Q: Which surface of the target does this antibody Fv cover? These are the starting sequences.

Target, a DUF2442 domain-containing protein from Alphaproteobacteria: MQAYRIESVHAISGTLTLVVKWRDGVEDVVDMTPVIQRSAPLRHLENHDLFSEVEVIDWGCAVGWRGDLGYGADTLHEQIRQQNMKAAG

Starting Fv: VH: QVQLVQSGAEVKKPGSSVKVSCKASGGTSSRYVISWVRQAPGQGLEWMGGIVVKYGVTNYAQKFQGRVTITADESTSTAYMELSSLRSEDTAVYYCARSESPRRPFEFWGQGTLVTVSS VL: DIVMTQSPDSLAVSLGERATINCKSSQSVLNSNTQKDYLAWYQQKPGQPPKLLIYWASNRASGVPDRFSGSGSGTDFTLTISSLQAEDVAVYYCQQSYSKTITFGQGTKVEIK

Here is the predicted structure of the unmutated complex.
């Protein structure tokens, strides 16, 4: 069962970084570069124009690109948690 | 090729419920949406709701909220739509349709299931 | 809900002539991130399920003849059949999938004059 739902998402222009607003109102920033580089299905998203087309899909359960690429909200939330822990210390 | 096969026609009495099945075969994606769209005789298309099969998450048109339940069984690749408290105006052909996500078009359609509600 | 309004309700066109169907949404269906209008067109022949013709306002679905074209953006959309053929007699529906609640136009019946 998906625990997290996304209200909105956009890419920071010229980067592989997402700004994610959750339905509870919290906003998070996540660097997608490591995910994109290590995942063959996602690697073409290194193209910033394509990456910027990100949208909320599956009624808040994922973000996606051109309908064919999806990245789950719970997975994204875990990545944000990991990145925040790394930055703290 | 993706194919959607629906259960057969049903005749129901007012006040009862109907459950229509939609079995998907073919295709390469494990992530897709099954929606239910009905069409009363001589009328247009009306979206009832849908389910993201991978996540089990549903969304319903407000008109049907509280009367419709959409479920899916991944192990059999089958989605179900149950409509309760049937009335004569629920007489329609009920279609299932598949899209890759909620905002993508309905690329594949089932053959339709006629549900007739009469006393 | 986004209301989709088609015009005309019915249309009689001679074989080989152009058929034009309009669809207007009560709100924009353009996504600013993707620059795509979440607007599709379907054809439905008697006794058959609908068939996808056009998605994202102007993209033809696989196997759809190129006499079918879509245009428009935002709130105003057009389906054009450049040279009507006998097999094109059908009801045509526009549909938005921009909002969580999917809605269809009321349909336009196309007949041979």
């Amino acid at each position: 069962m998906q625990a997290y739902r996304i209200e909105s998402v956009h890419a920071i222009s010229g980067t592989l970084t997402l700004v994610v607003k959750w339905r509870d109102g919290v906003e998070d920033v996540v660097d997608m570069t490591p995910v994109i580089q290590r995942s063959a299905p996602l690697r073409h998203l290194e193209n910033h124009d394509l990456f910027s087309e990100v949208e909320v899909i599956d009624w808040g359960c994922a973000v996606g690109w051109r309908g064919d690429l999806g990245y789950g909200a719970d997975t994204l939330h875990e990545q944000i948690r990991q990145q925040n822990m790394k930055a703290a210390g | 090729q993706v194919q959607l096969v629906q259960s057969g026609a049903e005749v129901k009495k007012p006040g009862s419920s109907v459950k229509v099945s939609c079995k998907a075969s073919g295709g390469t994606s494990s992530r897709y949406v099954i929606s239910w769209v009905r069409q009363a005789p001589g009328q247009g298309l009306e979206w009832m709701g849908g389910i993201v099969v991978k996540y089990g998450v549903t969304n319903y048109a407000q008109k049907f909220q509280g009367r419709v339940t959409i479920t899916a069984d991944e192990s059999t690749s089958t989605a179900y739509m149950e409509l309760s408290s049937l009335r004569s105006e629920d007489t329609a052909v009920y279609y299932c349709a598949r899209s890759e996500s909620p905002r993508r078009p309905f690329e594949f359609w089932g053959q339709g299931t006629l549900v007739t509600v009469s006393s | 809900d986004i209301v989709m309004t088609q015009s005309p309700d019915s249309l009689a066109v001679s074989l080989g002539e152009r058929a034009t169907i309009n669809c207007k949404s009560s709100q924009s269906v353009l996504n600013s991130n993707t620059q795509k209008d979440y607007l599709a067109w379907y054809q439905q022949k008697p006794g058959q399920p609908p068939k996808l013709l056009i998605y994202w306002a102007s993209n033809r679905a696989s196997g759809v003849p190129d006499r079918f074209s879509g245009s428009g953006s935002g709130t105003d959309f057009t389906l054009t059949i450049s040279s009507l053929q006998a097999e094109d007699v059908a009801v045509y529906y526009c549909q938005q999938s921009y909002s969580k609640t999917i809605t269809f136009g009321q349909g336009t019946k196309v007949e041979i004059k």

A: It covers a patch of strands and loops around target E55, D58 and W59, two acidic side chains and a large aromatic one. Everything said here about structures and binding outcomes is computed, not measured. HC and LC mark the antibody's heavy and light chains, each numbered sequentially.

Q: Is it true that HC Y55→E + LC N33→E would leave binding unaffected?

A: No, predicted binding drops sharply, and the starting design remains the running best. HC Y55 lies against target Q2, D58 and C61, while LC N33 hydrogen-bonds to the backbone of target V9 and V54. The variant has no reliable pose. Losing the ring or adding negative charge near an acidic patch could each be responsible.

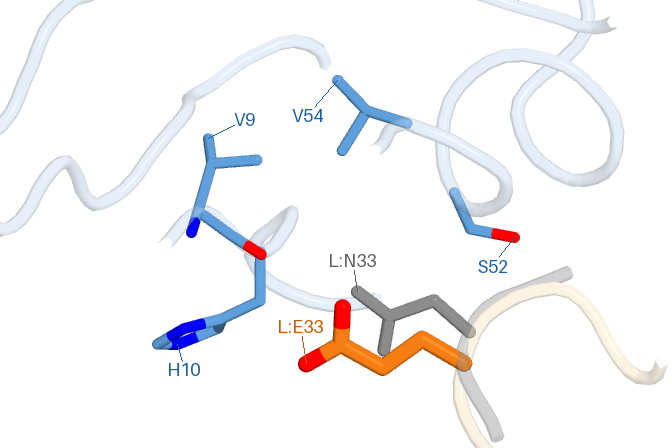
LC N33→E laid onto the earlier pose, with the old side chain gray, the new one orange, and target V9, H10, S52 and V54 blue. Only one of the repeated predictions is pictured each time, with dashes for its possible hydrogen bonds; a bond that most other predictions lack is treated as absent in the text.

Q: How does HC T58→Y + LC T34→N fare against the running best?

A: It fares worse in the prediction. HC T58 only grazes target W59, and LC T34 rests on target E53 and E55. Tyrosine adds bulk and asparagine lacks threonine's methyl group, but the variant cannot be placed with confidence, so the cause stays open.

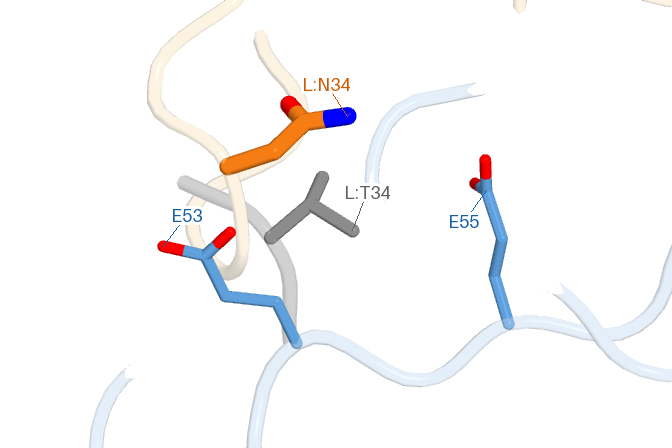
LC T34→N with target E53 and E55.

Q: Does HC R31→Q + HC T58→L make the antibody less effective at binding?

A: Yes, it is predicted to be far less effective. HC R31 forms a salt bridge with target D58 and a hydrogen bond to the backbone of target G67. Neutral glutamine cannot keep a salt bridge, though without a trustworthy pose the leucine is also a suspect.

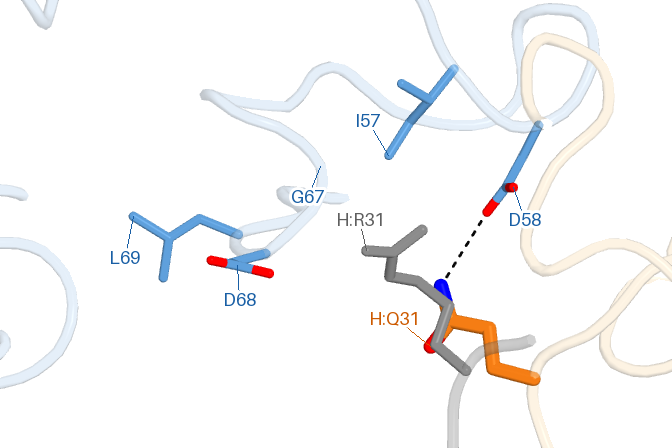
HC R31→Q with target D58, G67 and D68.

Q: Could HC V52→I + LC N33→L cost the antibody some of its grip?

A: No, the modelled grip tightens, and this becomes the running best. HC I52 sits on target D58 and W59 as valine does, with an extra carbon that may fill the space better. LC L33 trades asparagine's backbone hydrogen bonds for packing against target E53 and E55.

Elsewhere, HC V57 gains contact with target Q2 and R5, LC T34 leaves target E53 and E55, and HC R31 loses its bond to target G67. Neither mutation can take the credit alone.

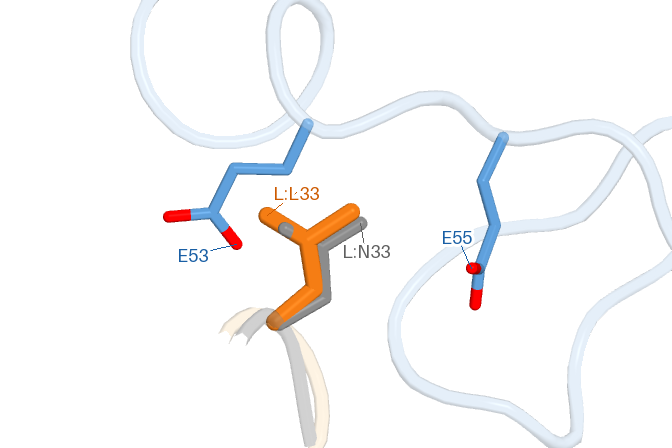
LC N33→L with target E53 and E55, the old binder laid onto the new pose.

Q: Would HC P102→H + HC R103→H leave binding as it is?

A: No, computed binding falls steeply. HC P102 nestles against target D58 and W59, and HC R103 forms a salt bridge with target E55. No dependable pose emerges for the variant. Histidine offers neither proline's backbone constraint nor arginine's reach and steady positive charge, so either loss could matter.

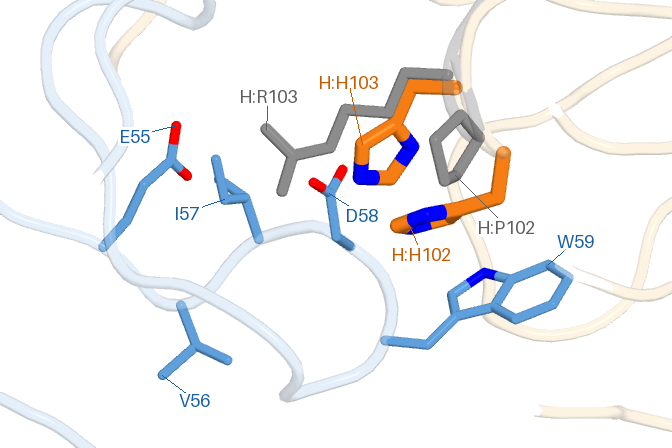
HC P102→H + HC R103→H laid onto the earlier pose, with target E55, D58 and W59.

Q: How does HC G50→S + LC T34→G compare with the running best?

A: It is predicted to fare about equally and is not carried forward. HC S50 settles against target W59, which glycine only brushes. LC T34, by now resting on target R66, loses that contact as glycine. The gain and loss may cancel, or both may be minor.

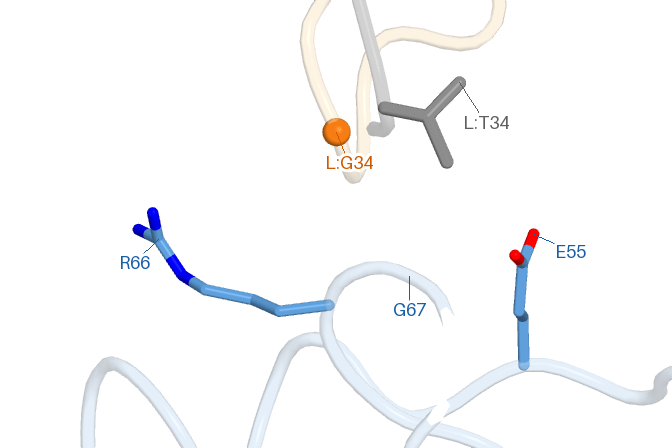
LC T34→G with target E55, R66 and G67.

Q: Does HC I52→R + HC N59→I render the antibody less effective?

A: Yes, far less effective, according to the prediction. Both original residues lean on target W59, and HC I52 also meets target D58. Arginine might seem a partner for that aspartate, but the variant finds no convincing pose. A long charged side chain or a newly branched one may fit poorly around the tryptophan.

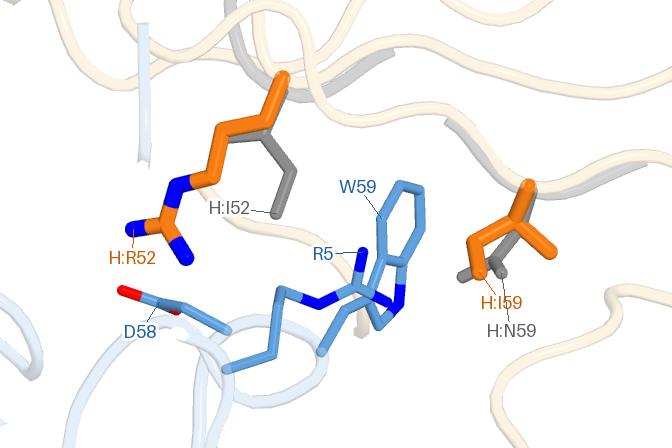
HC I52→R + HC N59→I laid onto the earlier pose, with target R5, D58 and W59.

Q: Could LC K100→D loosen the hold on the target?

A: No, the predicted hold tightens, making this the running best. LC K100 touches target W59 but puts a positive charge near target R23. Aspartate keeps the tryptophan contact and removes that pairing of like charges, while HC R103 gains a hydrogen bond to the backbone of target V56. This round isolates one mutation, and relief of repulsion is a likely reason for the gain.

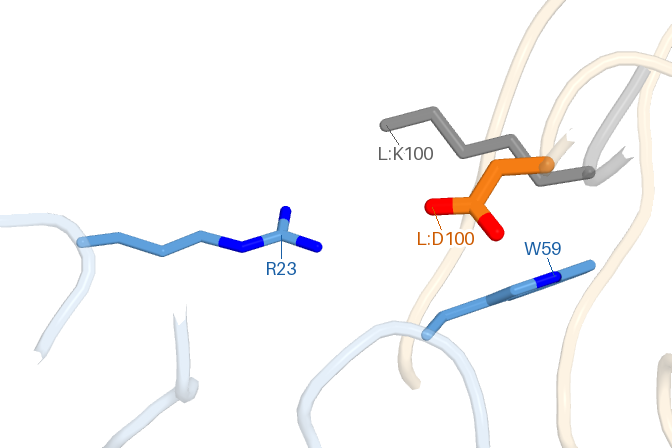
LC K100→D with target R23 and W59.

Q: Is it true that HC N59→M would make no difference to binding?

A: No, binding is expected to drop. Methionine still meets target W59, as asparagine does, but HC V33 loses its contact with that ring and HC R103 loses its bond to target V56. The longer side chain may disturb the surrounding fit.

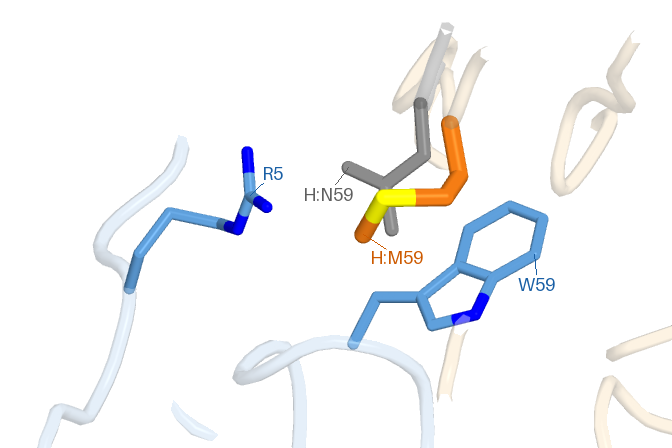
HC N59→M with target R5 and W59.

Q: How does the HC R31→K + HC G50→K variant fare?

A: It is computed to fare far worse. HC R31 pairs with target D58, and HC G50 lies just within reach of target W59. The variant's placement is uncertain. Lysine preserves the charge at HC 31 but adds bulk and charge at HC 50, where small serine seems tolerated. Crowding is plausible, though not isolated.

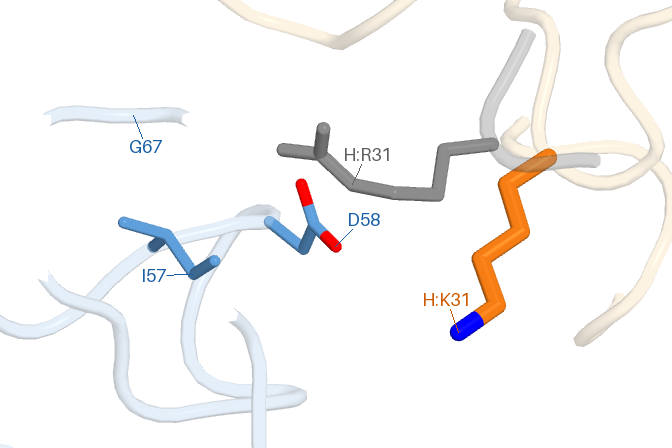
HC R31→K laid onto the earlier pose, with target I57, D58 and G67.

Q: Does HC S29→F + HC V57→A make for a less effective binder?

A: No, a more effective one in the prediction, and both mutations join the running best. HC 29 makes no lasting target contact as either residue. HC V57 presses on target Q2, R5, W59 and C61, whereas alanine only skims the last three.

Meanwhile, HC Y55 gains a backbone-to-backbone hydrogen bond with target Q2, and the HC T58 backbone bonds to target R5, although HC R31 loses its salt bridge to target D58. The smaller side chain may let the loop settle closer, but a contribution from phenylalanine cannot be excluded.

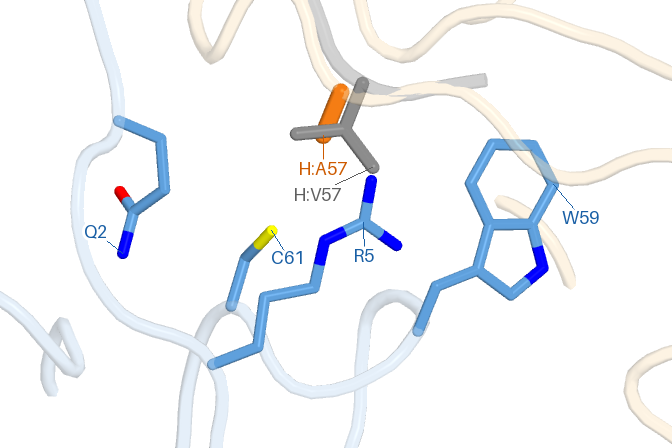
HC V57→A with target Q2, R5, W59 and C61.

Q: Could LC N31→W + LC Y38→L cost some grip?

A: No, the modelled grip stays about as before, and the running best stands. Tryptophan retains the LC N31 hydrogen bond to target E55 and adds packing on target I57. LC Y38, bonded to target E55 in the starting design, has no steady contact by now, nor does leucine.

HC A57 gains contact with target R5, and LC L33 with target W65, but HC Y55 lets go of target Q2 and D58, which may offset those gains.

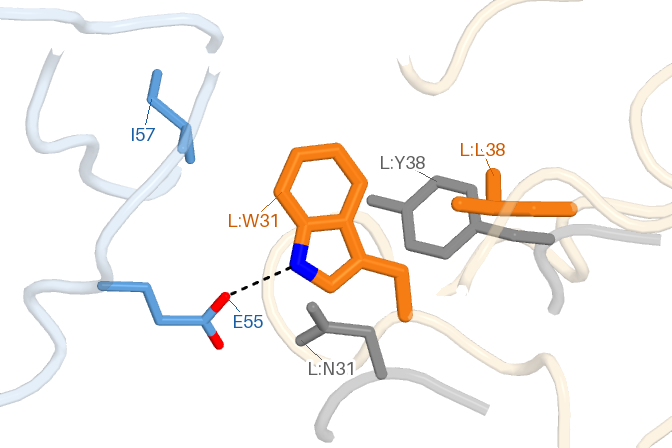
LC N31→W + LC Y38→L with target E55 and I57.

Q: Would binding be unaffected by HC A57→F + HC N59→M?

A: No, predicted binding drops a long way. Phenylalanine lies against target Y4, R5 and C61, methionine stays on target W59, and the pose shifts. HC W47 reaches target W59 and LC L33 reaches target L69, but HC I52 and HC Y55 both leave target D58, and the backbone bond to target Q2 breaks. Methionine is unfavorable alone in an earlier round, and bulk at HC 57 probably adds to the damage.

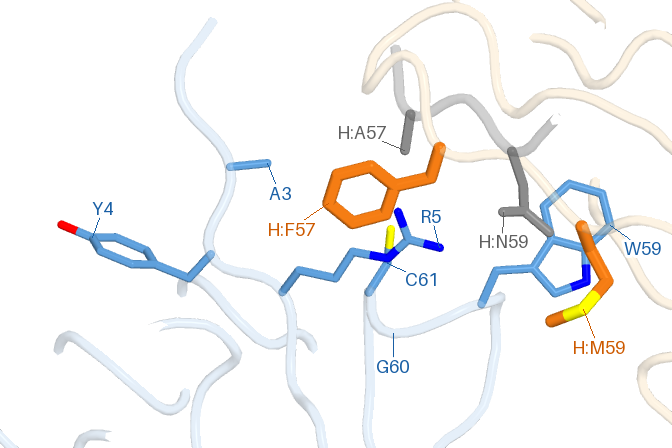
HC A57→F + HC N59→M with target Y4, R5, W59 and C61.

Q: How does HC S101→N + LC N59→T compare with the running best?

A: It fares about equally as modelled and is not kept. HC 101 only brushes target D58 before and after, and LC 59 has no stable target contact in either form. Both seem peripheral enough to accept modest polar swaps.

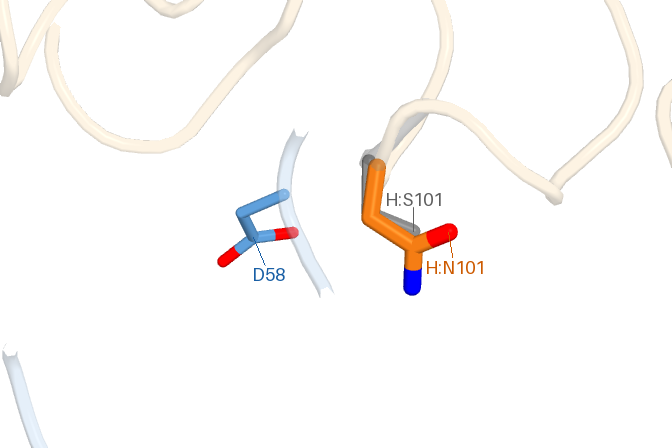
HC S101→N with target D58.

Q: Does HC I52→P + HC Y55→F leave the antibody less effective at binding?

A: Yes, it is predicted to be far less effective. HC I52 covers target D58 and W59, while HC Y55 spans target Q2, D58 and C61. The variant yields no firm pose. Proline could distort the loop, and phenylalanine keeps the ring but drops the hydroxyl. This round cannot separate those effects.

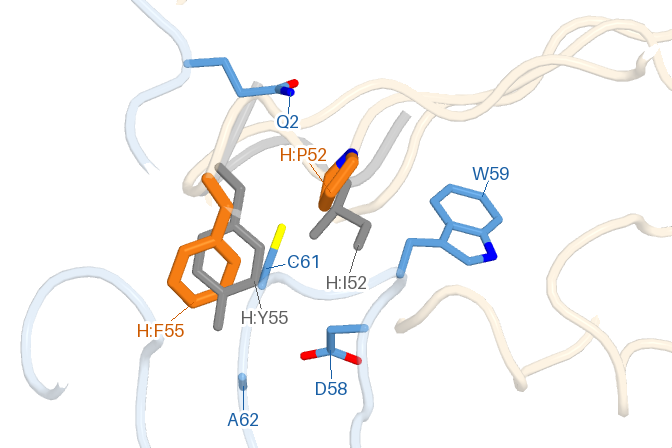
HC I52→P + HC Y55→F with target Q2, D58, W59 and C61.

Q: Which design comes out best overall?

A: The one carrying HC S29→F + HC V52→I + HC V57→A + LC N33→L + LC K100→D. It is predicted to bind far better than the start, with a confidently modelled interface.

Its sequence: VH: QVQLVQSGAEVKKPGSSVKVSCKASGGTFSRYVISWVRQAPGQGLEWMGGIIVKYGATNYAQKFQGRVTITADESTSTAYMELSSLRSEDTAVYYCARSESPRRPFEFWGQGTLVTVSS VL: DIVMTQSPDSLAVSLGERATINCKSSQSVLNSLTQKDYLAWYQQKPGQPPKLLIYWASNRASGVPDRFSGSGSGTDFTLTISSLQAEDVAVYYCQQSYSDTITFGQGTKVEIK

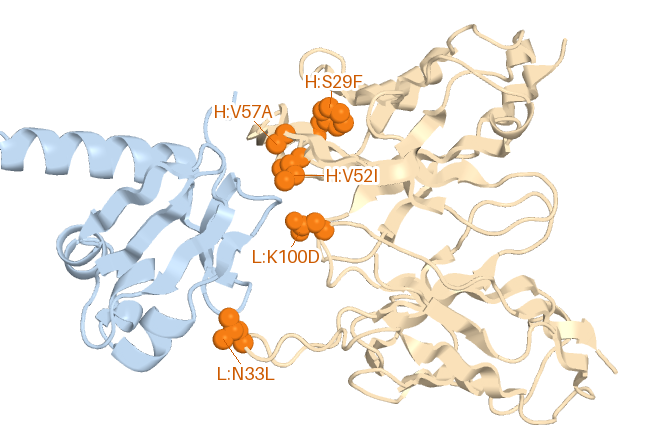
The whole final complex, with the target pale blue, the binder pale orange and the side chains that differ from the start as orange spheres.

Q: What does this target want from a binder?

A: The predictions favor a close fit around target W59: nonpolar HC I52 and HC P102, which also cover target D58, together with compact, polar HC N59 and LC D100. Near target R23, they prefer aspartate to lysine at LC 100. Target E55 is met by positive HC R103, a hydrogen-bond donor at LC 31 and leucine at LC 33.

They also favor aromatic HC Y55 across target Q2, D58 and C61, and apparently a small residue at HC 57, which may leave room for the loop's backbone to bond with target Q2 and R5.

They disfavor methionine at HC 59. With less certainty, since these mutations come in pairs, they argue against acids at HC 55 and LC 33, arginine or proline at HC 52, bulk at HC 50, 57 or 58, and histidines at HC 102 and 103. Extra contacts alone do not ensure better predicted binding, especially when existing ones are lost in exchange.